Interviewer: The site on this Carboxylicivirga gamma-glutamylcyclotransferase features a loop phenylalanine, met by several side chains of a helical minibinder.

The target is MSPNNGHYLFVYGTLLNNSDHPMATYLNQQAKFITSGFLVGKLYKVDDYPGAIVTQQIDERVYGQIYSLLSEEQVLNELDKYEETGVDFSEPCEYIREVVEVFDDFGMVFNCWVYLYNWPVDDLVHIPSGNYRAYLTQTS

The starting binder is NEEEEFEEMLDFVQYSAVYVRLNGSEEEKERQDEFRDELYEEIEETGDFKDALKKYQEKLIELLNQ

Folding the sequences together gives this model.
């Protein structure tokens, strides 16, 4: 297991596995699934895709999947384009990429890159479960 | 009953570990990182995942009670 040097990625939305989306397929080819996990935060519905923010409230969780990236720079460059964030995109970007502490089932910490929602959430629908896959199953 | 006890241990370990990351000092976080490494070493050496996790739980309790 690599030390905490930023080789991990946490996904909680449209990039979750078993999605037909091309970027989910790309991720499955360019990264290795490690385990399920969560970050301390809140999940919101943003049109047809989710957005998460980080919080400091221990009972707030956003669930997702932790990947080890085969080529960090290459994969993150492609994901940045997909998320429309980074130096080539107008600020304020809807999503920003940050390193966040993510926990596995045993509370072990992974320092993961995460695409966090960067616009106001006051008017968005809160997903209390923090689980986007479960939310889609219930609302579809 | 064993399944219920294991689930309660996991819930405690998750909660406690998250609590240390949110509220702990840098020293407490460093100790948690050491406990994580010890957990994985013990699992690799013994193959007894449940026993290793119980020891990890006990160390987290001590950390939270200092």
């Amino acid at each position: 297991m690599s030390p905490n040097n930023g080789h991990y990625l946490f996904v909680y939305g449209t990039l979750l596995n078993n999605s037909d989306h091309p970027m989910a397929t790309y991720l499955n080819q360019q990264a290795k699934f490690i385990t399920s996990g969560f970050l301390v935060g809140k999940l919101y519905k943003v049109d047809d895709y989710p957005g998460a923010i980080v919080t400091q409230q221990i009972d707030e969780r956003v669930y997702g999947q932790i990947y080890s990236l085969l080529s960090e720079e290459q994969v993150l460059n492609e994901l940045d384009k997909y998320e429309e964030t980074g130096v080539d995109f107008s600020e304020p970007c809807e999503y920003i990429r940050e390193v966040v502490e993510v926990f596995d089932d045993f509370g072990m910490v992974f320092n993961c890159w995460v695409y966090l929602y960067n616009w106001p959430v006051d008017d968005l629908v809160h997903i209390p479960s923090g689980n986007y896959r479960a939310y889609l199953t219930q609302t579809s | 009953n064993e399944e219920e006890e294991f689930e309660e241990m996991l819930d405690f370990v998750q909660y406690s570990a998250v609590y240390v990351r949110l509220n702990g000092s840098e020293e407490e976080k460093e100790r948690q990182d050491e406990f994580r490494d010890e957990l994985y070493e013990e699992i690799e050496e013994t193959g007894d995942f449940k026993d290793a996790l119980k020891k990890y739980q006990e160390k987290l309790i001590e950390l939270l009670n200092q």

How are changes judged?

Designer: Structures and effects alike come from a prediction model's view of the interface, with nothing measured in a lab. That phenylalanine is target Phe106, and each variant is compared with the parent, the best design so far.

Interviewer: Take Q14A. Binder Gln14, in helix 1, packs against target Phe38 and Asp105 and hydrogen-bonds to Arg61 and the Asp105 backbone.

Designer: It scores below the parent. Alanine only grazes target Asp104, Asp105 and Gly107, and probably lacks the reach and polar groups this spot needs.

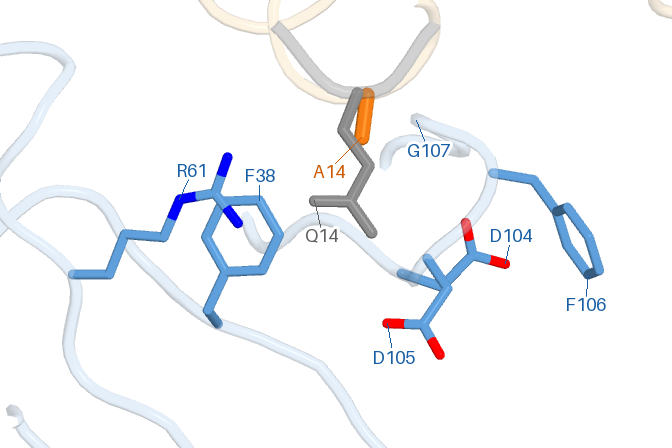
Q14A near target Phe38, Arg61 and Asp105, with the old side chain gray, the new one orange and target residues blue. Dashes in these pictures mark polar contacts in a single prediction; the text follows the consensus of the predictions, so the two can differ.

Interviewer: What about R21Y/N23R/E30A? Arg21 forms a salt bridge with target Glu101 and lies against Phe103 and Val109. Binder Asn23 and Glu30 have no steady contacts.

Designer: This variant is predicted to bind better and becomes the parent. Tyr21 hydrogen-bonds to target Glu101 and packs against it, Phe103 and Val109, while Arg23 reaches target Ile58. Binder Asp11 gains a salt bridge to target Arg61, and Gln14 switches its hydrogen bonding to target Tyr63. A ring may suit the largely nonpolar strand surface, but no single change can take the credit.

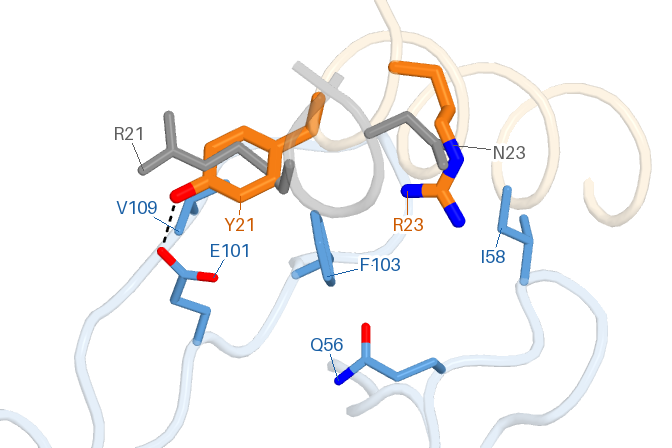
R21Y and N23R with target Ile58, Glu101, Phe103 and Val109.

Interviewer: Next is Q14E/Y19N/R36I. Gln14 sits among target Phe38, Arg61, Tyr63 and Asp105, Tyr19 touches target Ile58, and Arg36, in helix 2, lies along target Phe106, Gly107 and Met108.

Designer: It scores far below the parent, and the model cannot place it confidently. A negative charge near target Asp105 is one suspect, lost packing another.

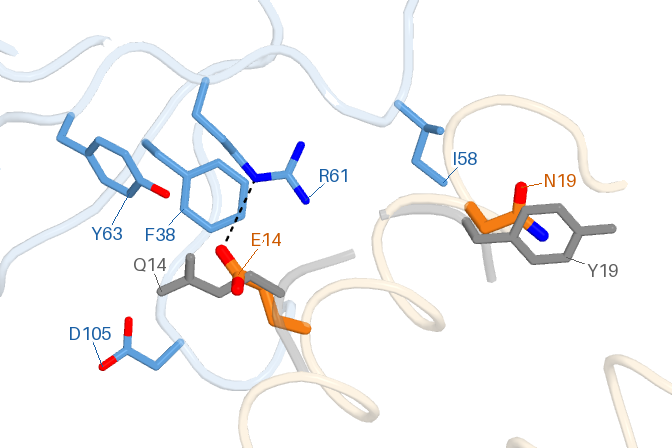
Q14E and Y19N with target Phe38, Ile58, Arg61 and Asp105.

Interviewer: And Y19F/Y21F/F49H? The tyrosines meet target Ile58 and the Glu101 patch, and Phe49, in helix 3, touches target Phe106.

Designer: It comes out about level, so the parent stays. Both new phenylalanines keep the packing, suggesting the rings matter more than the hydroxyls. His49 makes no steady contact, though Gln14 regains its original hydrogen bonds, which may compensate.

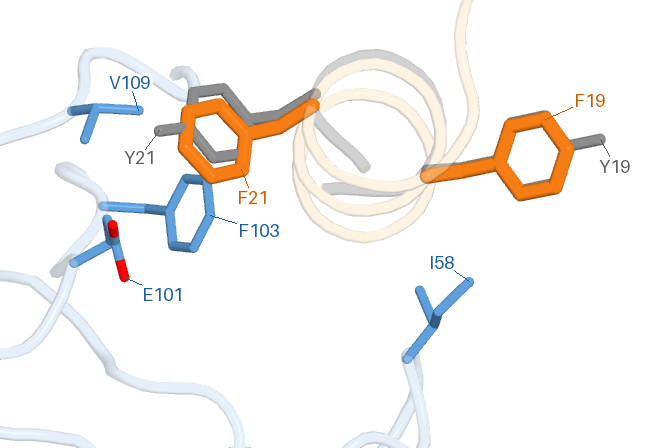
Y19F and Y21F with target Ile58, Glu101, Phe103 and Val109.

Interviewer: How does Q14V fare, replacing the glutamine bonded to target Tyr63?

Designer: Predicted binding is worse. Valine packs against target Phe38 and Phe106, but its side chain cannot hydrogen-bond, and binder Asp11 loses its salt bridge. Nonpolar contact seems a poor substitute here.

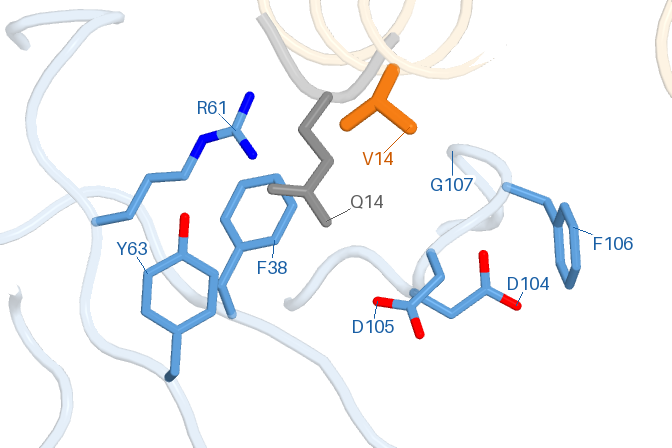
Q14V with target Phe38, Arg61, Tyr63 and Phe106.

Interviewer: Consider Q14K/Y21I/F49D, which alters contacts with target Arg61, Glu101 and Phe106, respectively.

Designer: The variant falls far below the parent, with no reliable binding arrangement. Lysine may repel target Arg61, and aspartate is a poor partner for an aromatic ring, but the effects cannot be separated.

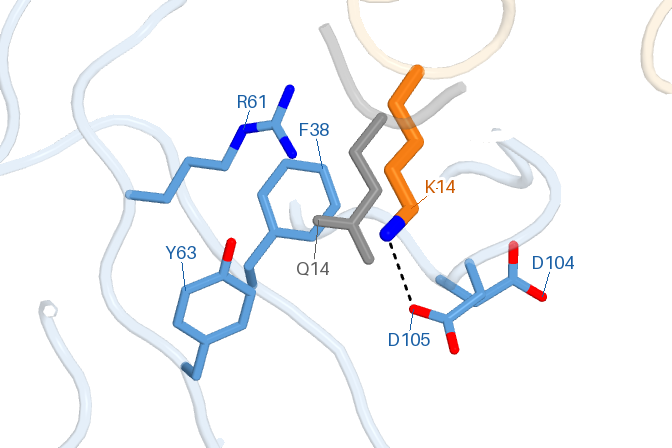
Q14K with target Phe38, Arg61, Tyr63 and Asp105.

Interviewer: Now L22E/R36N/Y56S. Leu22 grazes target Ile58, Arg36 lines the target's Phe106 loop, and binder Tyr56, in helix 3, hydrogen-bonds to that phenylalanine's backbone.

Designer: It is predicted to bind far worse. Glu22 touches target Val40 and Ile58 but sits near the like-charged Glu101. Asn36 keeps only target Met108, and Ser56 has no steady partner. Repulsion and a looser hold on the loop could both contribute.

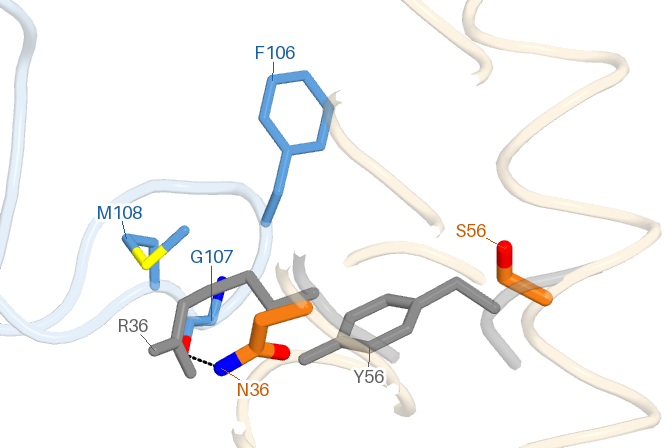
R36N and Y56S with target Phe106, Gly107 and Met108.

Interviewer: Y19L/Y21F/Y56D replaces the tyrosines that meet target Ile58, Glu101 and the Phe106 backbone. What follows?

Designer: It scores below the parent. Leu19 still touches target Ile58 and Phe21 keeps Glu101 and Phe103, but Asp56 loses the backbone bond. Since Y21F was tolerated in another combination, the other two changes are likelier causes.

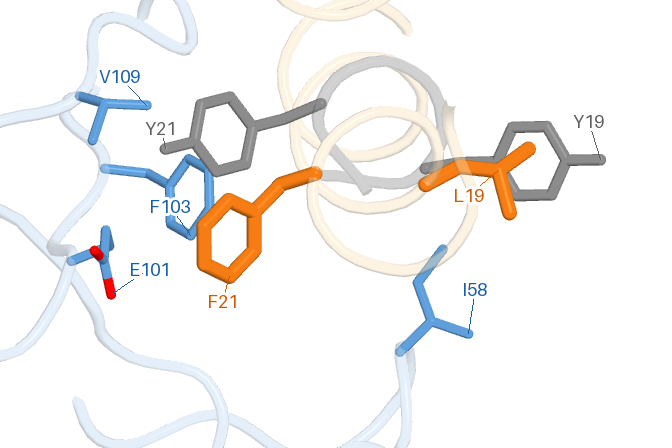
Y19L and Y21F with target Ile58, Glu101, Phe103 and Val109.

Interviewer: What of Y15Q/V18F/Q32T? Tyr15 rests on target Ile58 and Asp59, Val18 nestles among target Phe38, Val40, Ile58 and Phe103, and Gln32 skims target Gly107.

Designer: Predicted binding is far worse, and no convincing complex emerges. Phenylalanine may be too bulky for valine's enclosed spot, though it is not tested alone.

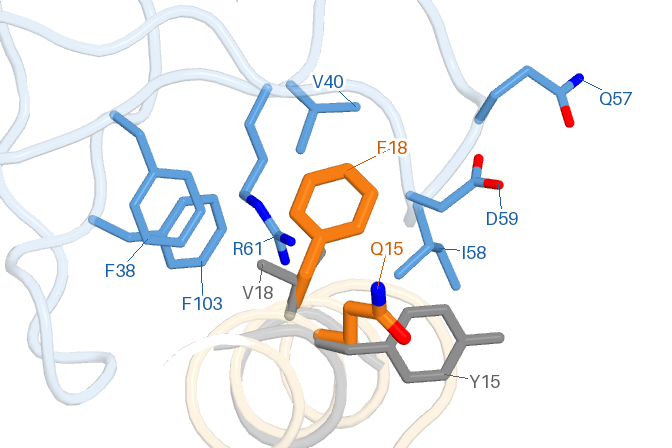
Y15Q and V18F with target Phe38, Val40, Ile58 and Phe103.

Interviewer: Then Q14E/Y15L/L53W, where the old residues touch target Arg61, Ile58 and Phe106, respectively.

Designer: This scores far below the parent, with its placement uncertain. Both variants carrying Glu14 fare badly, but tryptophan might also crowd target Phe106.

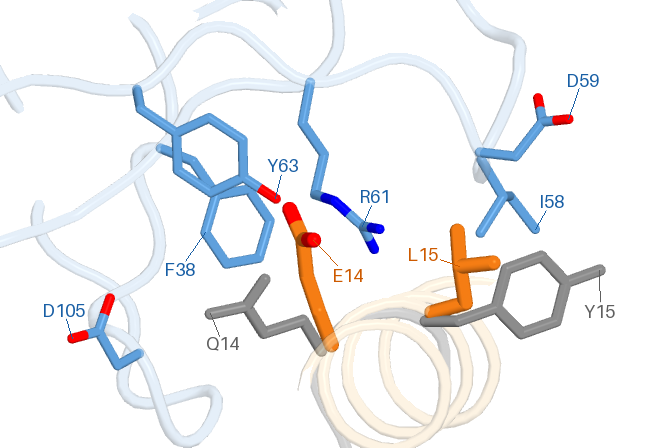
Q14E and Y15L with target Ile58, Arg61, Tyr63 and Asp105.

Interviewer: Q14L puts leucine where glutamine meets target Phe38, Arg61, Tyr63 and Asp105. How does that go?

Designer: It is predicted to bind far worse, and the model finds no dependable fit. Leucine is close to glutamine in size, so the amide's hydrogen bonding and slimmer shape probably matter.

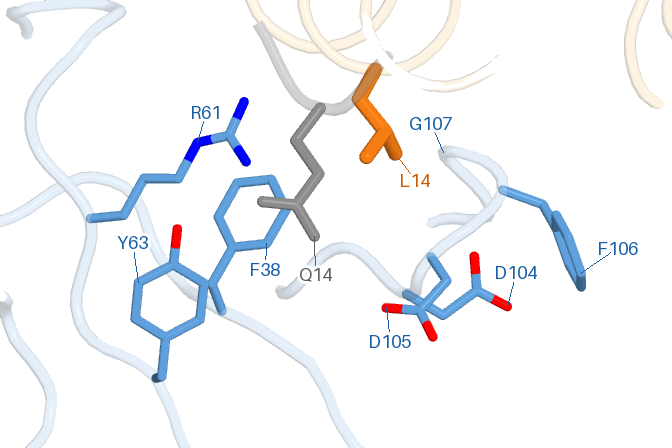
Q14L with target Phe38, Arg61, Tyr63 and Asp105.

Interviewer: And D11A/Y19Q/R23A? Asp11 pairs with target Arg61, while Tyr19 and Arg23 touch target Ile58.

Designer: The variant lands below the parent. Gln19 keeps its contact, but neither alanine has a steady one. Losing the salt bridge or some cover over target Ile58 could explain it.

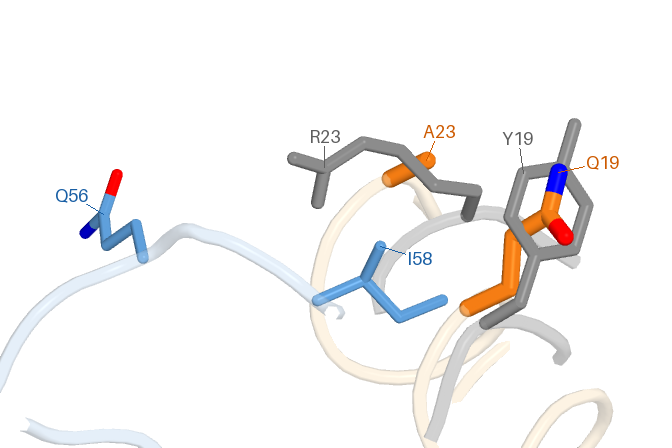
Y19Q and R23A with target Gln56 and Ile58.

Interviewer: What does Y15I do, given that Tyr15 lies against target Ile58 and Asp59?

Designer: It scores about even, and the parent is kept. Isoleucine retains only the contact with target Ile58, so nonpolar packing there appears sufficient.

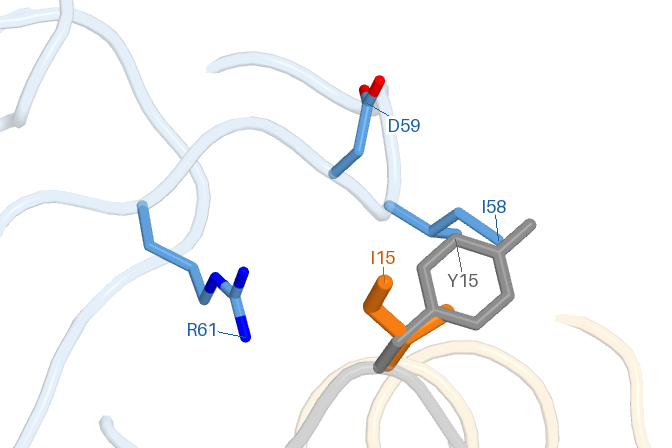
Y15I with target Ile58, Asp59 and Arg61.

Interviewer: How about R23P, at the helix 1 arginine touching target Ile58?

Designer: Predicted binding is far worse, with no trustworthy placement. Proline lacks a backbone NH and may distort the helix that carries much of the interface.

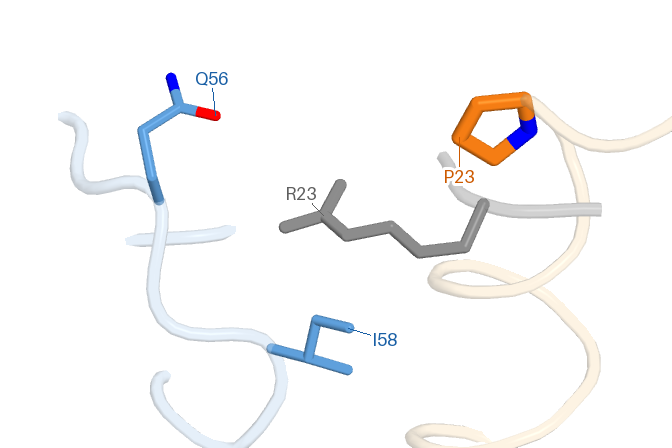
R23P with target Gln56 and Ile58.

Interviewer: A17S adds a hydroxyl to an alanine that just brushes target Phe106 and Gly107. What happens?

Designer: It scores far above the parent and replaces it. Ser17 itself only skims target Asp105, Phe106 and Gly107, but binder Gln14 now hydrogen-bonds to target Arg61, Tyr63 and Asp105 together. The benefit may be indirect, through a better-seated glutamine.

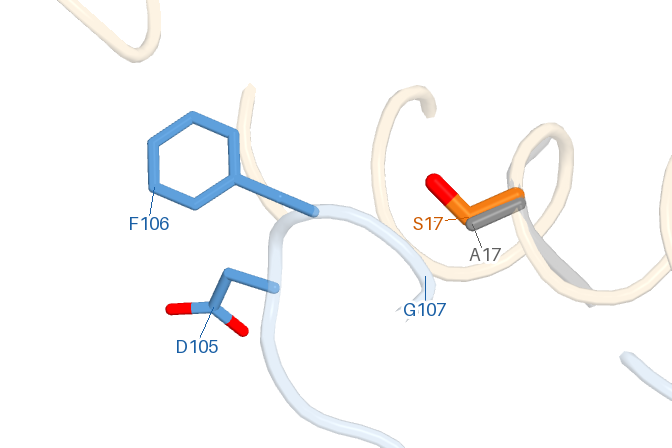
A17S with target Asp105, Phe106 and Gly107.

Interviewer: What does Q14V do in this parent, where glutamine bonds to those three target residues?

Designer: It is predicted to bind far worse. Valine again packs against target Phe38 and Phe106, but the binder shifts, and binder Asp11 and Tyr21 lose their polar links. The drop is larger than before, perhaps because there is a fuller network to lose.

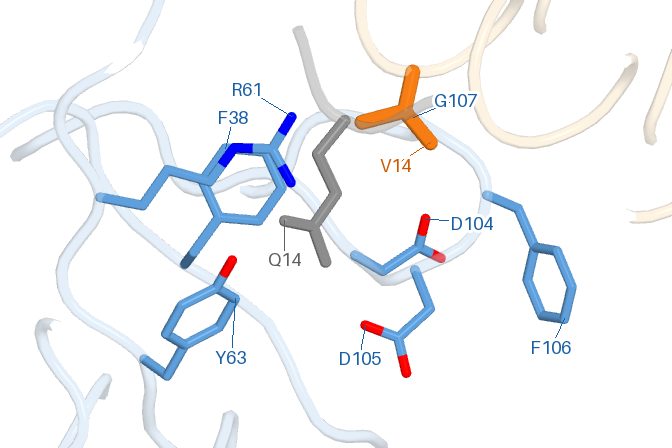
Q14V with target Phe38, Arg61, Tyr63 and Asp105.

Interviewer: And Y15D, replacing the ring against target Ile58 and Asp59?

Designer: That falls far below the parent. Asp15 forms a salt bridge with target Arg61, but the Ile58 packing goes, as do binder Asp11's bridge and Gln14's bond to target Tyr63. The new charge seems to compete for the arginine while giving up the packing that isoleucine preserved.

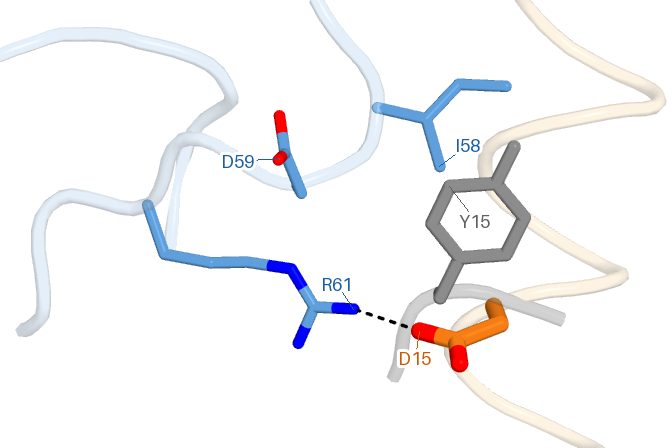
Y15D with target Ile58, Asp59 and Arg61.

Interviewer: Q57K changes a helix 3 glutamine with no steady target contact. Does it matter?

Designer: The variant scores far below the parent. Lys57 has no steady contact either, yet binder Gln14 and Arg36 lose hydrogen bonds to target Arg61 and the Phe106 backbone. The contacts do not reveal why.

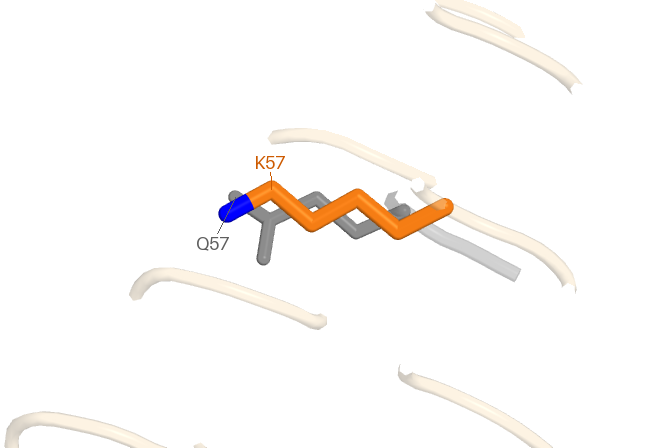
Q57K on the binder, with no target residue close enough to draw.

Interviewer: What about S16A, at a helix 1 serine that also lacks a steady target contact?

Designer: It is predicted to bind worse. Ala16 gains no partner, while binder Leu22, Tyr40 and Ile43 lose contact with target Ile58, Asp104 and Phe106, respectively. The helices may settle differently, but the cause is unclear.

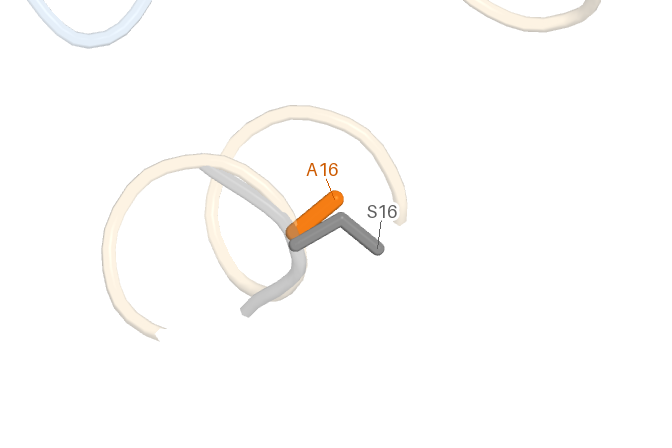
S16A on the binder, with no target residue close enough to draw.

Interviewer: Which design is best overall?

Designer: The one carrying A17S/R21Y/N23R/E30A, which scores far above the start and has a confidently predicted interface.

Its sequence is NEEEEFEEMLDFVQYSSVYVYLRGSEEEKARQDEFRDELYEEIEETGDFKDALKKYQEKLIELLNQ

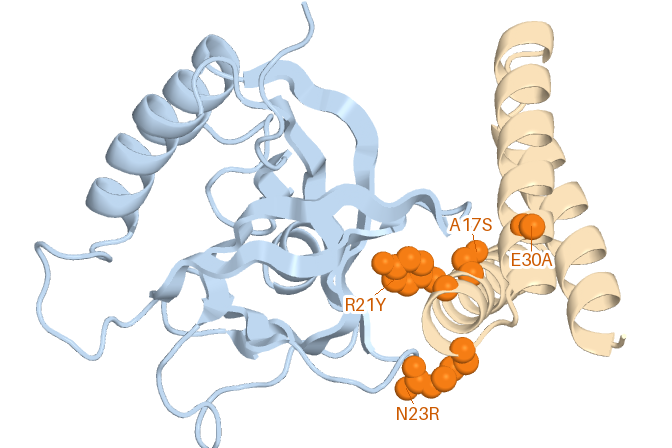
The final complex, target pale blue and binder pale orange, with side chains that differ from the start as orange spheres.

Interviewer: So what does this target want?

Designer: The predictions favor glutamine at binder position 14, bonding to target Arg61, Tyr63 and Asp105, with serine at 17 and Asp11 paired with the arginine. They favor nonpolar packing on target Ile58 from binder positions 15 and 19, a compact Val18, and an aromatic ring at 21 over target Phe103 and Val109. Target Phe106 is surrounded by binder Leu39, Tyr40, Ile43, Phe49 and Leu53, while Arg36 and Tyr56 hydrogen-bond to its backbone.

They argue against nonpolar replacements at binder position 14, aspartate at 15 and proline at 23. Charge at 14, bulk at 18, an acid at 22 and shorter residues at 36 and 56 look unfavorable too, though only in combinations. Binder Ser16 and Gln57 are also worth keeping, despite making no steady contact.